The target was an HTH cro/C1-type domain-containing protein from Bacteroidota, a member of the helix-turn-helix family. Its site brought together the N-terminal helix, a loop and helix further along the chain, and the final helix with its short tail.

Target sequence: MQEEGANNGLIEIGKRIKDLRVKAGYSSYEKFALDHGIEGKQYWRLESGKDFKMTTLLRIAEIHQISLEEFFRGL

The binder was a nanobody (VHH), which started as: DVQLQESGGGSVQAGGSLTLSCTASGLSSNSYAMGWYRQAPGKERELIATITSRGGAVYKDSVQGRFIITRDNTGDNTKSTVTLQMNRLKPEDTAVYYCNTVSAGLGGETWGQGTRVTVSS

Computed backbone of the complex, before any changes:
Amino acid sequence: MQEEGANNGLIEIGKRIKDLRVKAGYSSYEKFALDHGIEGKQYWRLESGKDFKMTTLLRIAEIHQISLEEFFRGL
Amino acid sequence: DVQLQESGGGSVQAGGSLTLSCTASGLSSNSYAMGWYRQAPGKERELIATITSRGGAVYKDSVQGRFIITRDNTGDNTKSTVTLQMNRLKPEDTAVYYCNTVSAGLGGETWGQGTRVTVSS
């Protein structure tokens, strides 16, 4: 991953994804991923700030019932 | 109030490149994600690229790998400069391009006039 491999901005997006999961009551990322039909390793990479596409973020926002605008609040 | 000024549009042949610029001023801080939107004739405005205050860039599939969003917040935390480098342009990229904040609750109902991009086959 050469384009933005150490990009702190992508890491912060991953942290927002994790924060939303924890706020939703999931202490386990694996349980969250399983419950929403996401492969656990793929989901872990998202929380680690990797493999982002806009459609992936739209899916995460949809799961948490927020808009992309709300997802990016404070970022 | 927030002011948005887009520039850099023009006409190019398919395969060409353009660089768009955006100055957003009047923000309460420069900590907001910024985005580029486009509106093709007869279509709704769509978000195609976003960049967080810390530089995290995310793209719509249709532009991934061809467009690069970057930002440079000046020392004034009420002002942002955001750039969209558009490479390998296609006729379907023809649109008016707009920038705005992406974050909820701050600005967003004010739009600039946009900058027109026309890509000829």

Residues are numbered sequentially along each chain, without an antibody numbering scheme. All structures and outcomes here were predicted by a structural model and, though plausible, have not been verified by experiment.

At the start, the nanobody's CDR2 lay across target residues E12, I13, F52, K53, M54, L57, F72 and L75. CDR1 met target F72, CDR3 met E69 and F72, and the framework touched M54. Each candidate was made from the running best, initially the starting design, and compared with it.

The first candidate, Y59->E in CDR2, came out far behind in the prediction. The tyrosine had shared a backbone hydrogen bond with target M54, and with glutamate the nanobody could not be placed reliably. Glutamate has the same backbone groups, so that bond alone did not explain the loss. The ring may have supported the local structure, or the new charge may have been poorly tolerated.

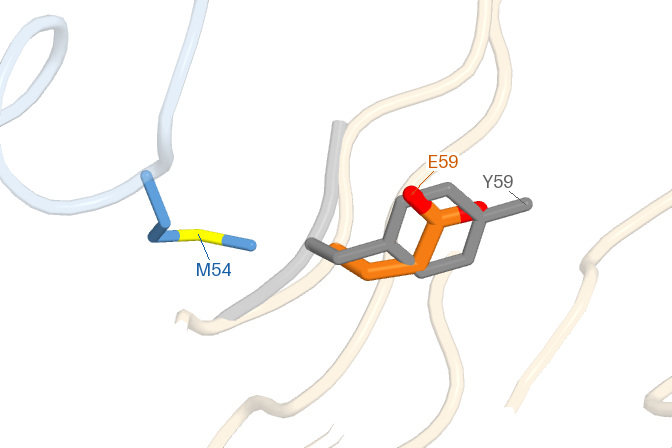
Y59->E laid onto the earlier pose beside target M54, with the old side chain gray, the new one orange and the target blue. Each close-up shows one of several predicted models, with close polar atoms joined by dashes; a bond that most other predictions lack is treated as absent in the text.

With G56->H, also in CDR2, computed binding went down sharply. The glycine had only grazed target N7, G9, L10 and I13, and the histidine variant had no dependable pose. Glycine can sit very near another surface and adopt turns that strain other residues, so an imidazole ring could have either crowded the target's helix or distorted the loop.

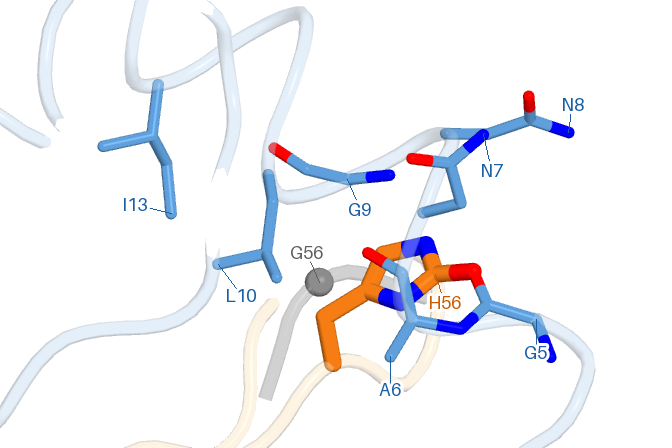
G56->H with target G5, A6, N7, N8, G9, L10 and I13.

In CDR3, V102->N caused a large fall in computed binding. Valine had rested against target E69 and F72, whereas asparagine left the docking uncertain. The two are similar in size, which pointed to polarity: an amide pressed against a phenyl ring gives up hydrogen bonds to water and gets little in return.

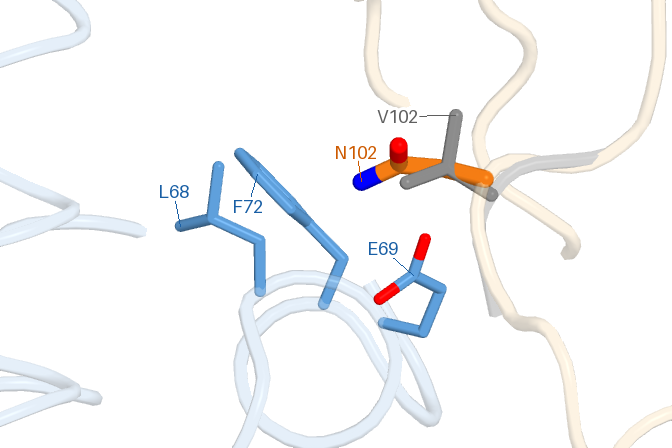
V102->N overlaid on the earlier pose, with target L68, E69 and F72.

The CDR3 substitution G105->Y finished far behind the running best in the prediction. The glycine had made no consistent contact with the target, yet tyrosine left no trustworthy model of the complex. The contacts did not account for this, though a bulky ring might have altered the loop's shape.

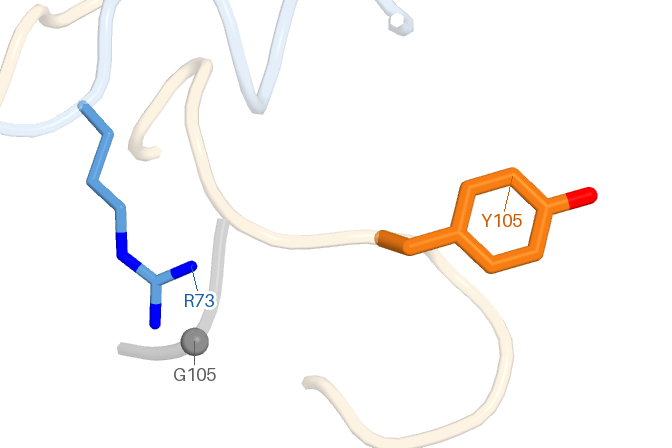
G105->Y laid onto the earlier pose, with target R73.

For T50->L in CDR2, computed binding went up, and this candidate became the running best. Threonine had leaned on target F72 alone, while leucine kept that contact and also reached target M54. The longer, wholly nonpolar side chain probably filled the space between these hydrophobic residues better, with no hydroxyl to bury.

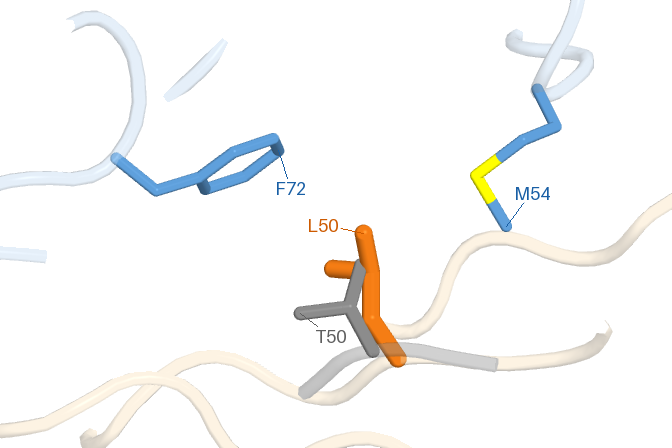
T50->L with target M54 and F72.

Made on the design now carrying L50, T52->P in CDR2 sent computed binding far down. Threonine had nestled against target I13, F72 and L75, and with proline no reliable arrangement emerged. Proline restricts the backbone and removes its amide hydrogen, which may have bent a stretch that needed to meet the target's first helix and tail together.

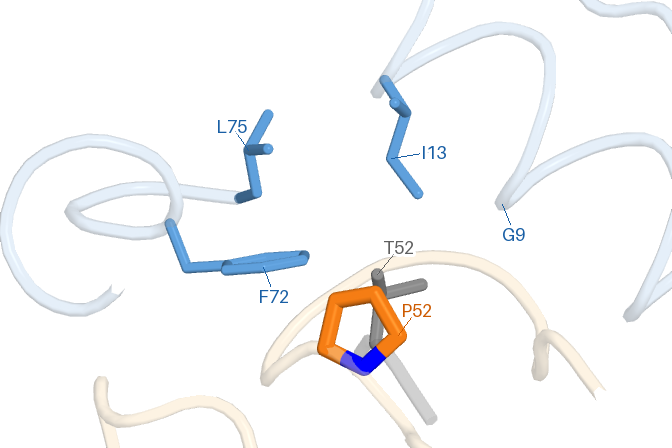
T52->P with target G9, I13, F72 and L75.

The candidate S31->F, in CDR1, came out behind in the prediction. Serine had brushed target G74 and L75, but phenylalanine found no lasting partner. The substitution apparently traded a small polar residue, comfortable at the wet edge of an interface, for a hydrophobic ring that covered none of the target.

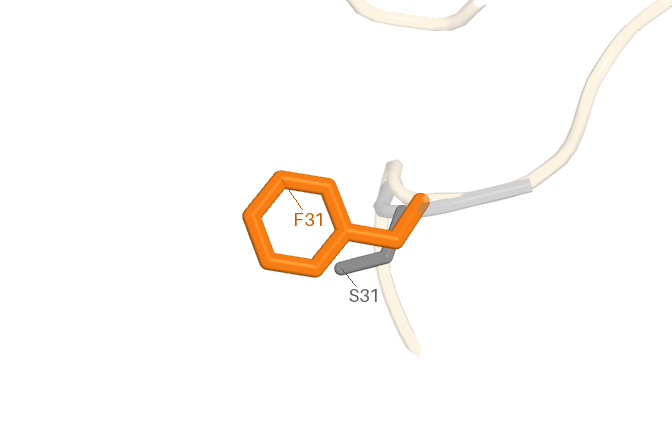
S31->F, with no target residue near enough to be drawn.

Computed binding dropped steeply with G56->F in CDR2. In the running best this glycine lightly touched target G9 and L10, and with phenylalanine the model could not settle on a pose. A polar ring and a nonpolar ring had now fared alike here, suggesting a problem of bulk or backbone geometry. Small replacements were not tested.

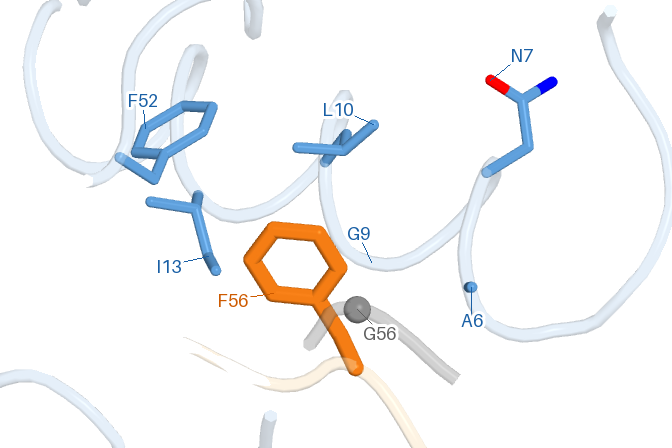
G56->F with target A6, N7, G9, L10, I13 and F52.

V102->L in CDR3 left computed binding essentially unchanged, so the running best kept valine. Both side chains lay against target F72. Read alongside the asparagine result, this suggested that the position needed nonpolar character but allowed some latitude in size and branching.

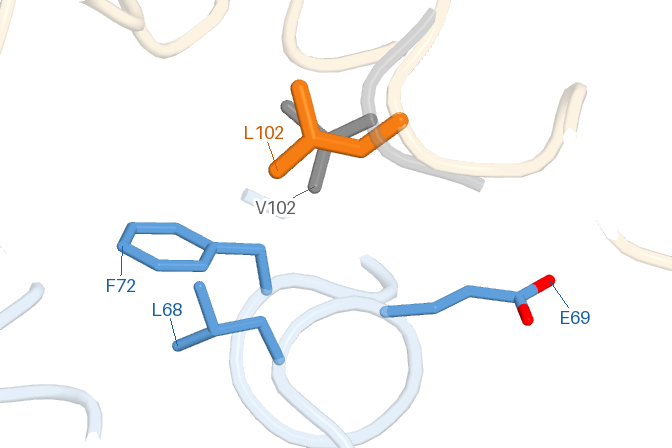
V102->L with target L68, E69 and F72.

The prediction put V58->N, in CDR2, far behind. Valine had fitted against target F52, K53, M54 and L57, while the asparagine variant could not be docked with confidence. That patch offered mostly nonpolar surface, as even lysine has a long hydrocarbon stem. An amide there probably paid the cost of shedding water without finding good hydrogen-bond partners.

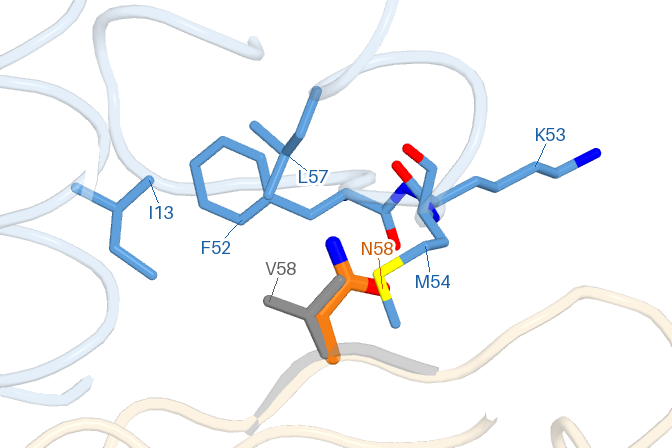
V58->N superimposed on the earlier pose, with target I13, F52, K53, M54 and L57.

S53->Y in CDR2 came out ahead in the prediction and was carried forward with L50 in the new running best. Serine had hydrogen-bonded to the backbone of target L75 through both its own backbone and its hydroxyl. Tyrosine retained only the backbone bond, so its direct contacts did not explain the gain. The ring may have helped to position nearby loops, and the serine hydroxyl appeared dispensable.

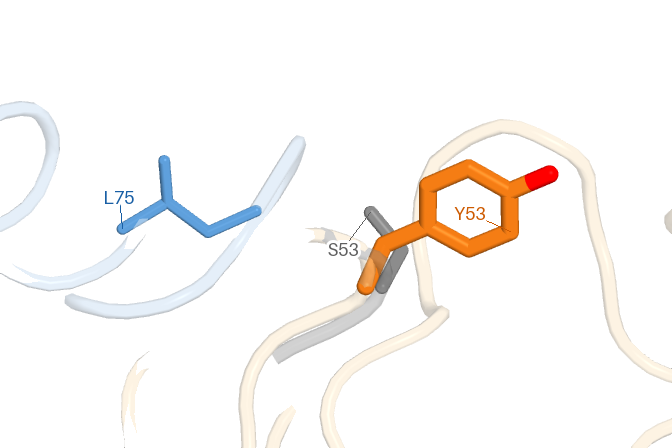
S53->Y with target L75.

Next door in CDR2, T52->F lowered computed binding by a wide margin. Threonine had contacted target I13, F72 and L75. Phenylalanine met these as well as G9 and E12, but the nanobody now sat differently on the target. The ring was probably too large for the original fit, and touching more residues in a shifted pose did not compensate. Together with proline, it suggested that both side-chain size and backbone shape mattered here.

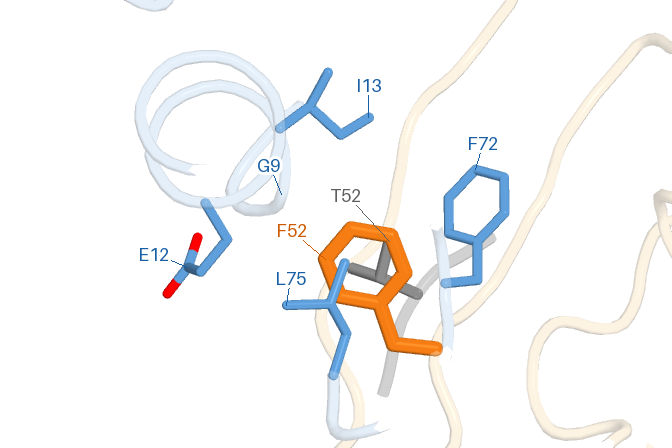
T52->F with target G9, E12, I13, F72 and L75.

The CDR3 candidate G105->S was about level with the running best in the prediction and was not kept. Glycine by now skimmed target E69, and serine made no persistent contact. Given the earlier tyrosine result, the position seemed to accept a small side chain more readily than a large one, although the two were tried on different designs.

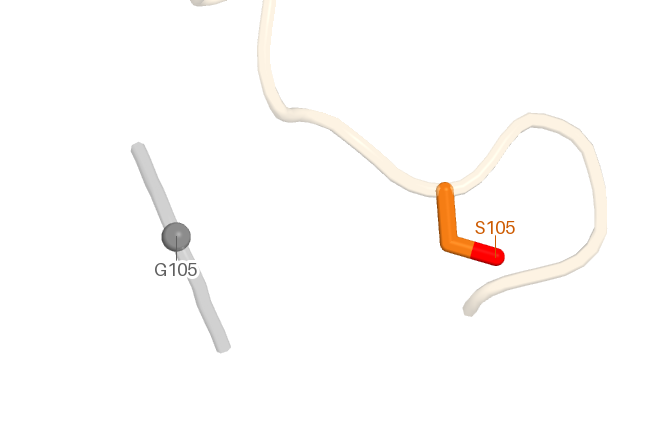
G105->S with the old binder laid onto the new pose and no target residue close enough to draw.

With A57->T in CDR2, computed binding went down heavily. Alanine had made only glancing contact with target L10. Threonine, in an altered pose, formed hydrogen bonds with target A6, N8 and G9, largely through backbone groups. Such bonds mostly replace ones already made to water, so they may have offered too little to offset the disturbance of the earlier fit.

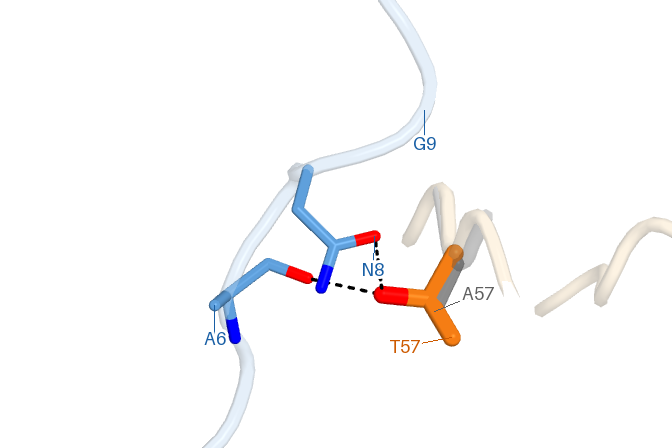
A57->T with target A6, N8 and G9, the old binder overlaid on the new pose.

R54->Y, another CDR2 substitution, fell behind in the prediction. Arginine had lain along target E12 and formed a salt bridge with it, whereas tyrosine only skirted target G5, A6, G9 and E12. A neutral, rigid ring could not reproduce the pairing of a flexible positive side chain with a carboxylate, which was the likely cost.

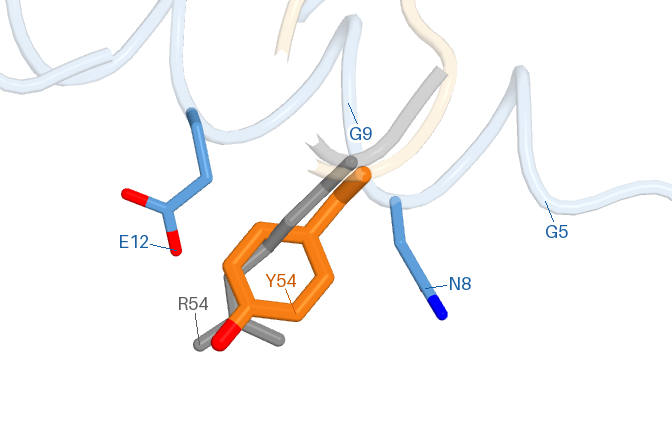
R54->Y with target G5, N8, G9 and E12.

L50->K in CDR2 brought a large drop in computed binding. Leucine had bridged target M54 and F72, and lysine yielded no convincing pose. Lysine has the length to reach, but its charged tip is expensive to bury. The predicted order of leucine, then threonine, then lysine was consistent with a hydrophobic environment.

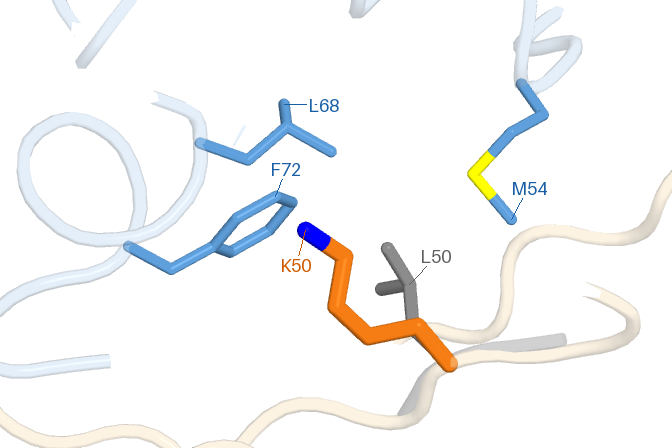
L50->K laid onto the earlier pose, with target M54, L68 and F72.

The overall best design was T50->L + S53->Y. It came out far ahead of the start in the prediction, with an interface modelled at moderate confidence.

Final sequence: DVQLQESGGGSVQAGGSLTLSCTASGLSSNSYAMGWYRQAPGKERELIALITYRGGAVYKDSVQGRFIITRDNTGDNTKSTVTLQMNRLKPEDTAVYYCNTVSAGLGGETWGQGTRVTVSS

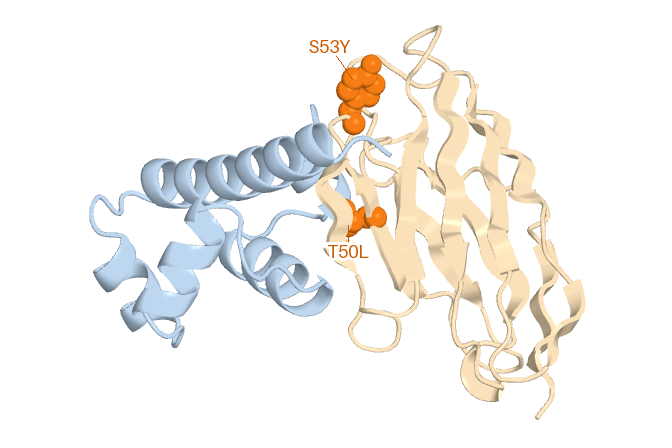
The whole final complex, with the target pale blue, the binder pale orange and the side chains from T50->L + S53->Y as orange spheres.

Overall, the predictions favored a binder that covered the target's hydrophobic surface around M54 and F72 with well-fitted nonpolar side chains. On the nanobody, that meant leucine at 50, valine at 58 and valine or leucine at 102, with compact T52 meeting target I13, F72 and L75. Around this core, the favored design had tyrosine at 53, backbone hydrogen bonds from binder Y53 to target L75 and from binder Y59 to target M54, and positively charged R54 opposite target E12. Binder N30, Y32, A33, L47 and S103 also contacted the target in the final model, but were never varied.

The predictions disfavored charge at binder positions 50 and 59, as tested with lysine and glutamate respectively, and polar amides at 58 and 102. They also went against proline at 52, threonine in place of A57, and the aromatic rings tried at 31, 52, 54, 56 and 105. They favored keeping G56 and A57 small beside the target's first helix, and preserving the existing pose over gaining contacts in a different one.